Designing a minibinder for bacterial ribosomal protein uL23

The starting design is a helical minibinder of 92 residues that sits against uL23, a protein of the bacterial large ribosomal subunit, mainly through its third helix.

Target sequence: MHVFQVLKRPIITEKSTLLQEQNKYVFEILPRANKTQVREAVERAFDVNVTNVNIVMNAGENRRLRNGRWLRTSATKKAIVTVASGQTIQLFEGA

Starting design: SLEEAMYRVYRLLEHLLRTGDGRELRRLVERIIRAGDIETIKVALFILVVVFRIYRREARERGDTSEVSRRILRELAELIRRLREKLEELQQ

This is the structural model for those sequences.
Amino acid sequence: MHVFQVLKRPIITEKSTLLQEQNKYVFEILPRANKTQVREAVERAFDVNVTNVNIVMNAGENRRLRNGRWLRTSATKKAIVTVASGQTIQLFEGA
Amino acid sequence: SLEEAMYRVYRLLEHLLRTGDGRELRRLVERIIRAGDIETIKVALFILVVVFRIYRREARERGDTSEVSRRILRELAELIRRLREKLEELQQ
């Protein structure tokens, strides 16, 4: 179960879609997850070889609301996972 | 919120894996489908697919042929199918 919780969701944007052309996939991950846990989760879930994991921290932002108040948004942690040449991850496919 | 839905999915999924009882998870998935929020459906689908694939792989590695494990896999596969079908519907 612990490895199941490492990957929260895939990040699908124009940037992340372009990264997939370079065998790179972006996931939001648990704040406490480290590179080793991310590698293991991806390799076991998708049967791929991970060659690199890059951890990216996005700090929360202060945003001004329309009523003049400030809101602190939540920090997020992402991983950019590179898979071996010739392999792909098919998001949302399975079973 | 999305974070609350993710927490509920993980908690009920853990219950299914521990006990073999997927009724609460099925009810939650049905509510997610009925609500029709694409982002929540995608996240639930992703979580269930990841768990399904890892559980299946681990069961194979340990030689687990029990009826409980087969039932868990069938329940997960059915919930995944329903989420995928709804997602395809909403993206048409």

Binder helix 3 runs from the target's Phe92, past the Leu7 to Pro10 stretch, to the helix carrying the target's Arg44 and Ala45. Binder helix 1 lies beside the target's Phe4 and Lys8, and helix 4 reaches its terminal Ala95.

All structures and gains or losses in binding here are computed predictions, unconfirmed by measurement. Every change is made in the binder, and each design is built on and compared with the baseline, the best design so far.

Q: What does V51G, in helix 3, do?

A: The design ranks about the same, so the baseline stays. Binder Val51 rests against the target's Phe4, which glycine hardly reaches. The binder's Leu13 and Val50 now meet that ring, which may make up for the loss.

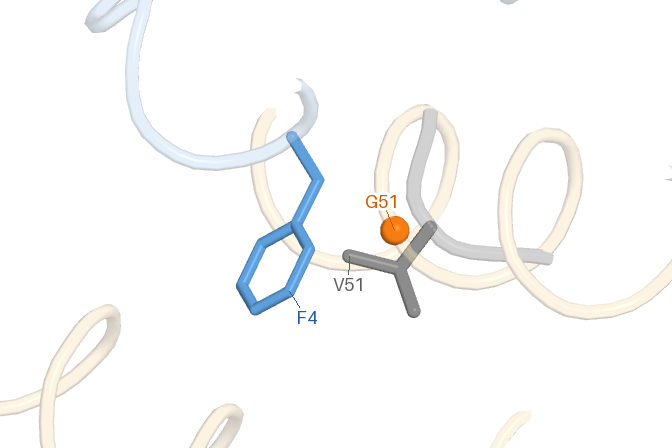
V51G beside the target's Phe4, with the old side chain in gray, the new one in orange and target residues in blue. These views use one predicted model apiece and draw its polar contacts as dashes; the discussion ignores those that don't recur across predictions.

Q: How does I47Q, also in helix 3, fare?

A: It brings a large predicted gain and becomes the baseline. Isoleucine only grazes the target's Lys8, whereas glutamine hydrogen-bonds to that residue's backbone. An amide probably suits this spot because it satisfies a polar group that a hydrocarbon cannot. Binder Tyr10 also moves its hydrogen bond from the target's Leu7 backbone to Gln5.

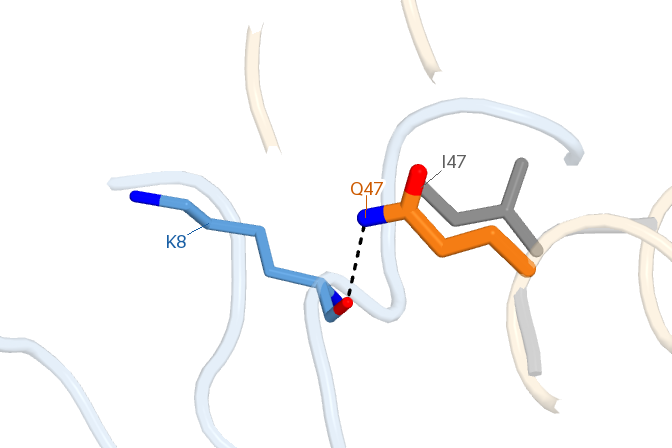
I47Q with the target's Lys8.

Q: What comes of combining K42I, F46M and V49N in helix 3?

A: The design ranks far worse and is dropped. The model cannot place it reliably, so its contacts are unknown. In the baseline, binder Lys42 leans on the target's Phe92 and Val49 skims Glu93, while binder Phe46 nestles among the target's Leu7 to Pro10, Phe27, Phe46 and Phe92. Losing that ring is a plausible cause, though it is not tested alone.

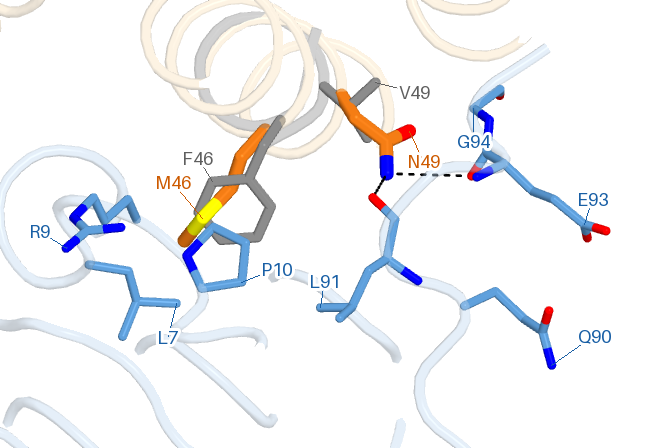
F46M and V49N near the target's Leu7, Arg9, Pro10 and Glu93.

Q: What about I54M with R57L, further along helix 3?

A: Predicted affinity is lower, and neither change is kept. Methionine retains isoleucine's contacts with the target's Val3, Arg44 and Ala45 but misses Phe4. Leucine still touches the target's Arg44, without arginine's hydrogen bond to that backbone or its salt bridge to Asp47. Binder Arg53 loses its bridge to Asp47 too, so both packing and charge pairing may contribute.

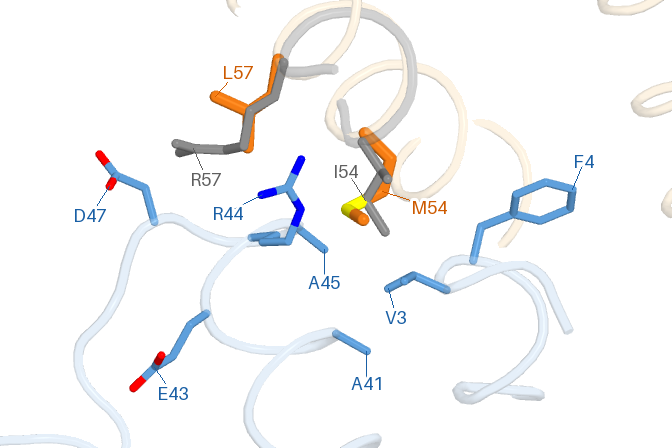
I54M and R57L with the target's Val3, Phe4, Arg44, Ala45 and Asp47.

Q: How does the model judge E14Y in helix 1 with R53I in helix 3?

A: The predicted loss is large, and the baseline stands. Binder Glu14 normally hydrogen-bonds to the target's Gln5, while Arg53 bonds to the target's Ala45 backbone and pairs with Asp47. Isoleucine's side chain can do neither of arginine's jobs, but no dependable complex emerges to show which change matters.

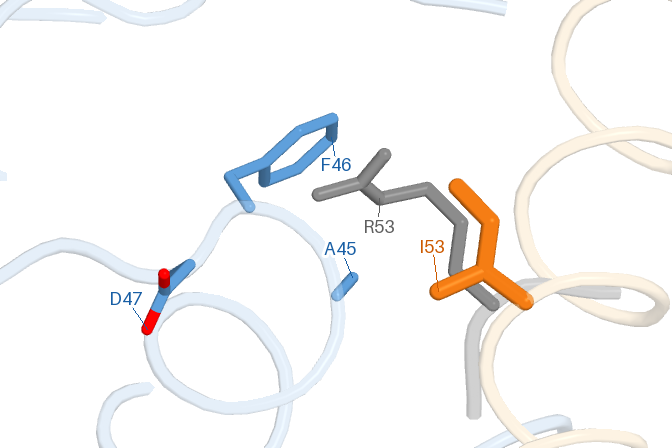
R53I beside the target's Ala45, Phe46 and Asp47.

Q: What happens with Y10F in helix 1?

A: Predicted affinity is essentially unchanged, and the change is not adopted. Phenylalanine lies against the target's Gln5 as tyrosine does, but lacks the hydroxyl that bonds to it. That bond appears to add little.

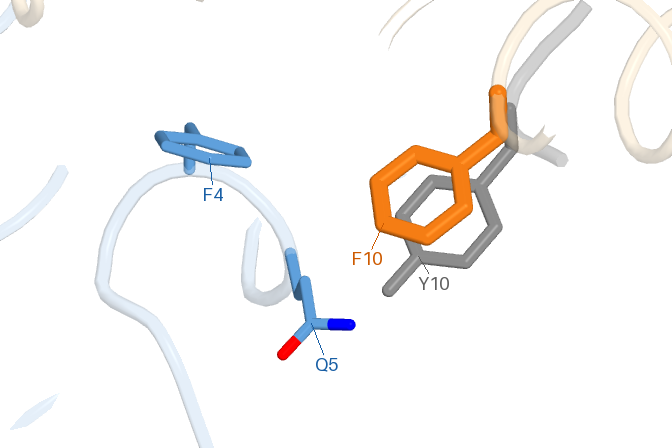
Y10F with the target's Phe4 and Gln5.

Q: Where does pairing F46M with R57D lead?

A: By the model, this design is far less likely to bind, and it is discarded. Its placement is uncertain. Methionine replaces the binder's broad Phe46 ring with a flexible chain, and aspartate puts a negative charge where binder Arg57 pairs with the target's Asp47. Either could hurt, although F46M is common to this design and an earlier large loss.

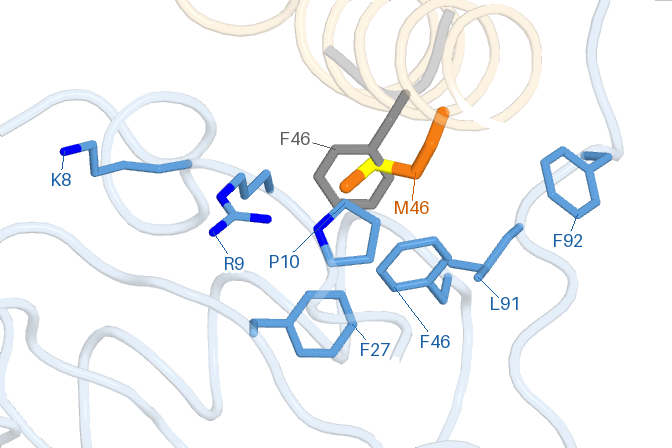
F46M among the target's Lys8, Arg9, Pro10, Phe27 and Phe46.

Q: What is the effect of E3P and Y10D, both in helix 1?

A: The design ranks better, and both changes enter the baseline. Neither new residue holds a steady target contact. Binder Tyr10's interactions with the target's Gln5 disappear, as does binder Arg57's bond to the Arg44 backbone. Proline removes binder Glu3 from near the target's negative Glu28, so reduced repulsion may help, but the credit cannot be divided.

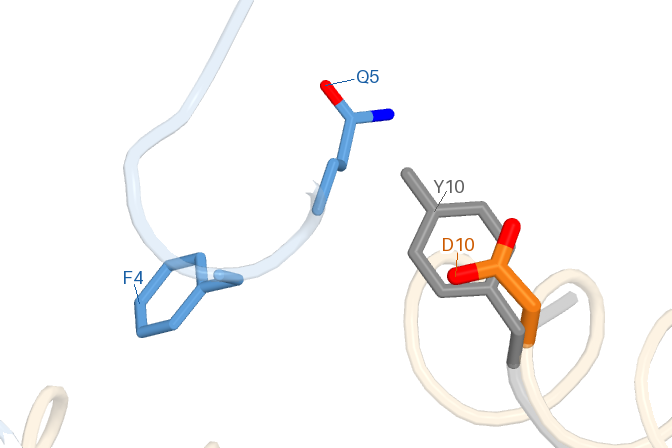
Y10D near the target's Phe4 and Gln5.

Q: How do A35E, V43S and I80T, in helices 2, 3 and 4, work together?

A: The modelled interface deteriorates, so none is carried forward. Binder position 35 has no lasting target contact either way, and Thr80 meets the target's Ala95 as isoleucine does. Serine largely gives up valine's contact with the target's Arg9, while binder Gln47 gains a bond to the Leu7 backbone. These shifts do not clearly explain the loss.

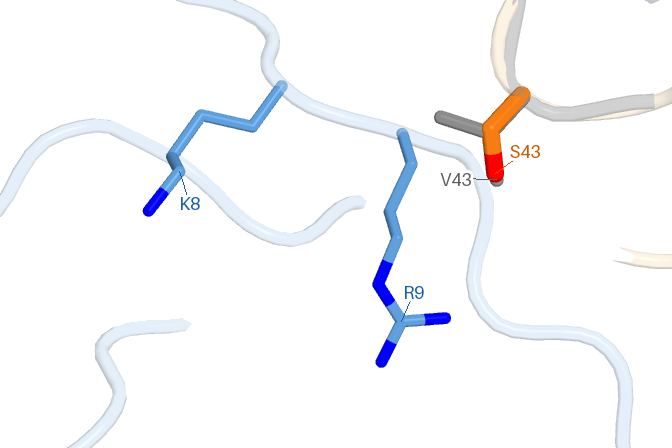
V43S beside the target's Lys8 and Arg9.

Q: What does V51G do alongside F52Y?

A: Predicted affinity is higher, making this the baseline. Glycine again scarcely reaches the target's Phe4, and tyrosine does not hold phenylalanine's contact with Ala95. However, binder Leu13 and Glu14 settle against the target's Phe4, and Asp10 bonds to Gln5. Removing valine may give helix 1 room, but V51G alone was neutral earlier, so the gain may depend on F52Y or the intervening changes.

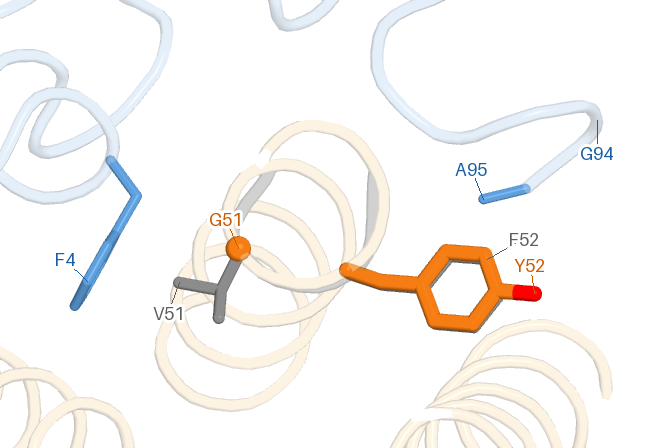
F52Y and V51G with the target's Phe4, Gly94 and Ala95.

Q: What follows from L17F, V49L and E75D, in helices 1, 3 and 4?

A: The modelled interface improves, and all three join the baseline. Binder Phe17 takes over leucine's contact with the target's Phe4, and position 75 remains without a steady partner. Where valine only brushes the target's Glu93, the longer Leu49 lies along Phe92, Glu93 and Gly94, a plausible but unisolated source of the gain. Binder Tyr7 and Asp10 also engage the target's Lys8, the latter through a salt bridge, while Asp10's bond to Gln5 and Glu14's contact with Phe4 lapse.

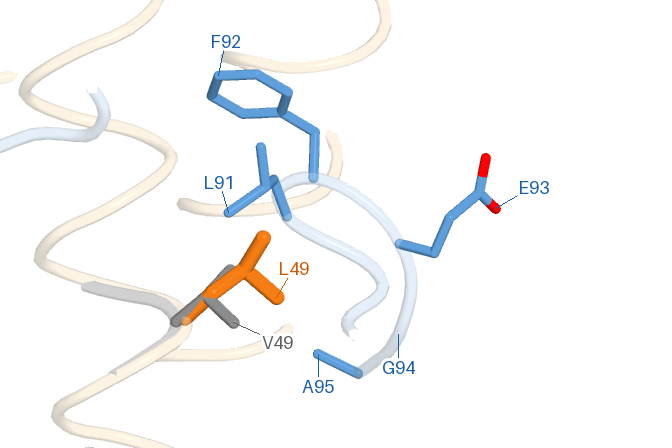
V49L along the target's Leu91 to Ala95.

Q: How does K42M fare by itself?

A: There is no clear predicted gain or loss, and lysine stays. Both side chains rest on the target's Phe92, suggesting that the contact relies on chain length more than charge. Binder Glu39 gains a salt bridge to the target's Arg9, while Tyr7 and Asp10 let go of Lys8.

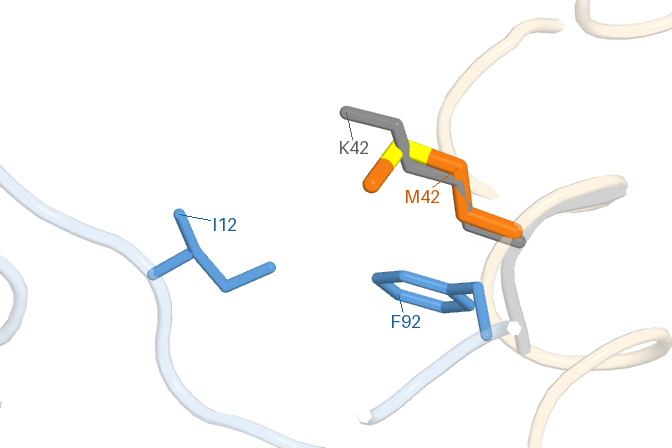
K42M with the target's Ile12 and Phe92.

Q: And K42M together with M6Q and V43S?

A: This design ranks level with the baseline, which is retained. Binder Met42 again meets the target's Phe92. Gln6 keeps methionine's packing against the target's Lys8 and bonds to Glu28, but loses Arg9 and the backbone hydrogen bond to Lys8. Binder Ser43 stays against Arg9 and bonds to the target's Lys8 backbone as Gln47 releases it, so the exchanges may cancel.

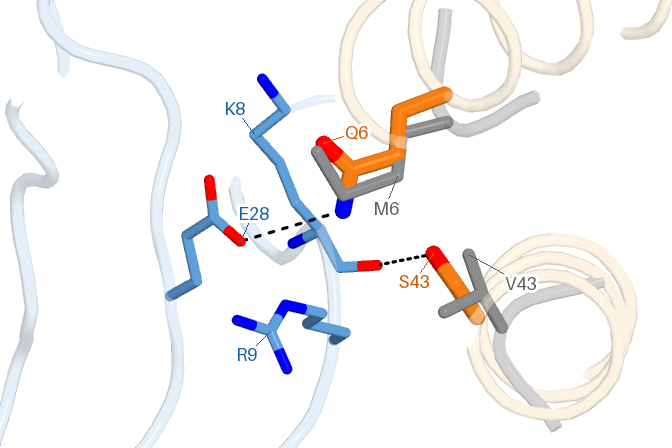
M6Q and V43S with the target's Lys8, Arg9 and Glu28.

Q: What does R57V do on its own?

A: Predicted affinity holds roughly steady, and the baseline is unchanged. Valine gives up the salt bridge to the target's Asp47 and most contact with Arg44, but also removes a positive charge from beside that arginine. The effects may offset each other. Binder Arg57 looks dispensable here, which cautions against blaming earlier losses on its removal alone.

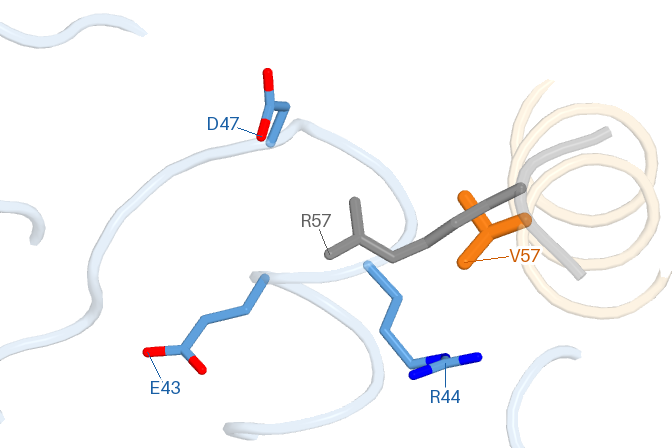
R57V near the target's Glu43, Arg44 and Asp47.

Q: What results from M6K, E61D and I80H, in helices 1, 3 and 4?

A: Predicted affinity is much lower, and the design is set aside. Binder Lys6 still touches the target's Lys8 but loses methionine's backbone bond and Arg9 contact, and brings positive charge to a positive patch. The shorter Asp61 drops the salt bridge to the target's Arg44, though binder Glu58 forms one. His80 leaves the target's Ala95, and binder Tyr7, Asp10 and Leu45 also lose contacts, so the damage may be cumulative.

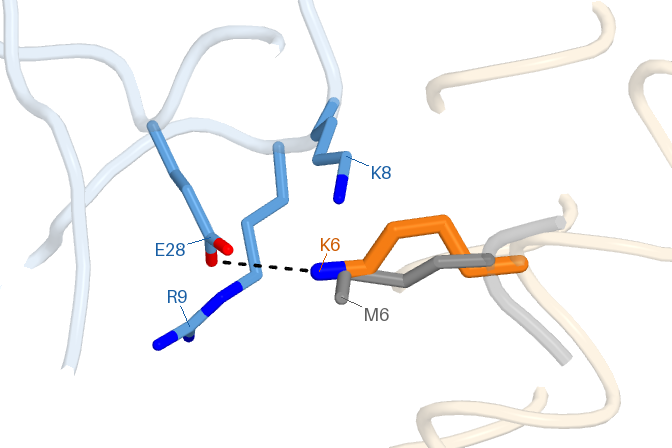
M6K with the target's Lys8, Arg9 and Glu28.

Q: How do M6R, F46L and A77M turn out?

A: The design ranks far worse and is not kept. The model finds no trustworthy arrangement. Arginine replaces binder Met6 beside the target's positive Lys8 and Arg9, leucine shrinks binder Phe46, and methionine adds bulk where binder Ala77 only skims the target's Ala95. Repulsion, poorer filling and crowding are all possible.

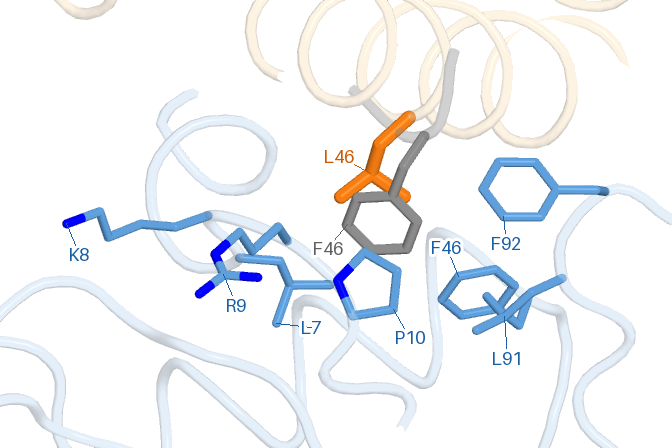
F46L among the target's Leu7 to Pro10, Phe46 and Phe92.

Q: What about K42E, F46Y and R57Y, all in helix 3?

A: The result is a predicted loss, so the baseline remains. Binder Glu42 still meets the target's Phe92, and Tyr57 touches Arg44 without the bridge to Asp47. Binder Tyr46 bonds to the target's Leu7 backbone and reaches Leu91, but loses the target's Lys8 and Phe46. Binder Tyr7, Asp10 and Gln47 also release Lys8, despite new polar contacts elsewhere. The hydroxyl may shift the ring unfavorably, though the other changes could contribute.

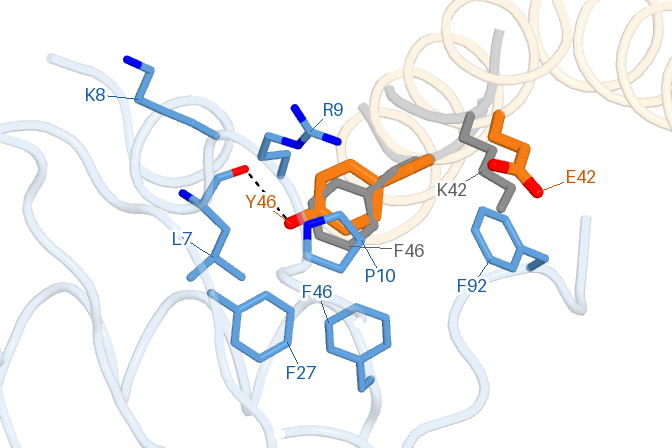
F46Y and K42E with the target's Leu7 to Pro10, Phe27, Phe46 and Phe92.

Q: What do M6Q and V43S do as a pair?

A: The design is about as likely to bind, by the model, and is not adopted. Binder Gln6 and Ser43 both hydrogen-bond to the target's Lys8, but neither keeps its predecessor's packing against Arg9. Binder Tyr7 and Asp10 lose Lys8, and Lys42 loses the target's Phe92. The new bonds seem only to replace what is given up.

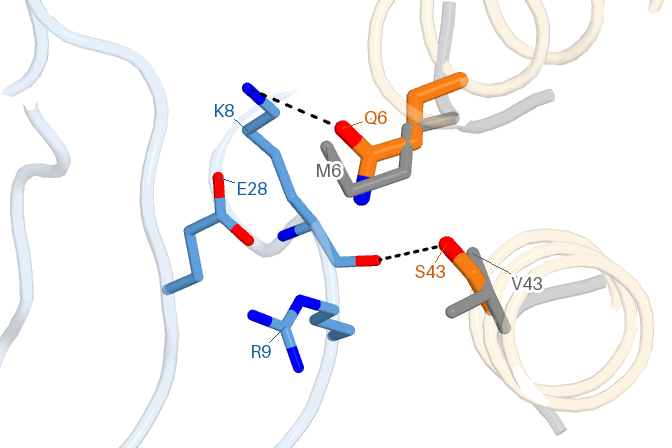
M6Q and V43S beside the target's Lys8, Arg9 and Glu28.

The best design overall carries E3P, Y10D, L17F, I47Q, V49L, V51G, F52Y and E75D. It ranks far better than the start, and the model is confident of its interface.

Final design: SLPEAMYRVDRLLEHLFRTGDGRELRRLVERIIRAGDIETIKVALFQLLVGYRIYRREARERGDTSEVSRRILRDLAELIRRLREKLEELQQ

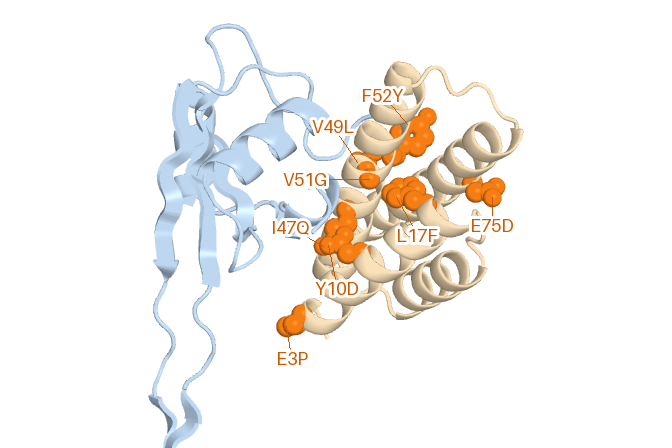
The whole final complex, with the target in pale blue, the binder in pale orange and side chains that differ from the start as orange spheres.

Q: What does this target want from a binder?

A: The predictions favor phenylalanine at binder position 46, against the target's Leu7 to Pro10, Phe27 and Phe46. Every design replacing it ranks worse, though always with other changes present. Beside it, they favor glutamine at 47 for bonding to the target's Lys8 backbone, the clearest gain from a single change.

Around that center, the favored design covers the target's Phe4 with nonpolar Leu13, Phe17, Val50 and Ile54, and its tail with Leu45, Leu49 and Ile80. Binder Asp10 and Glu61 supply negative partners for the target's Lys8 and Arg44, and Arg53 offers a backbone hydrogen bond. Methionine is tolerated at binder position 42, valine at 57, and glutamine at 6 together with serine at 43.

With the caution that these changes come only in combinations, the predictions argue against positive residues at binder position 6, loss of the ring at 46 and isoleucine at 53. Extra hydrogen bonds bring no evident predicted benefit when existing contacts are lost in exchange.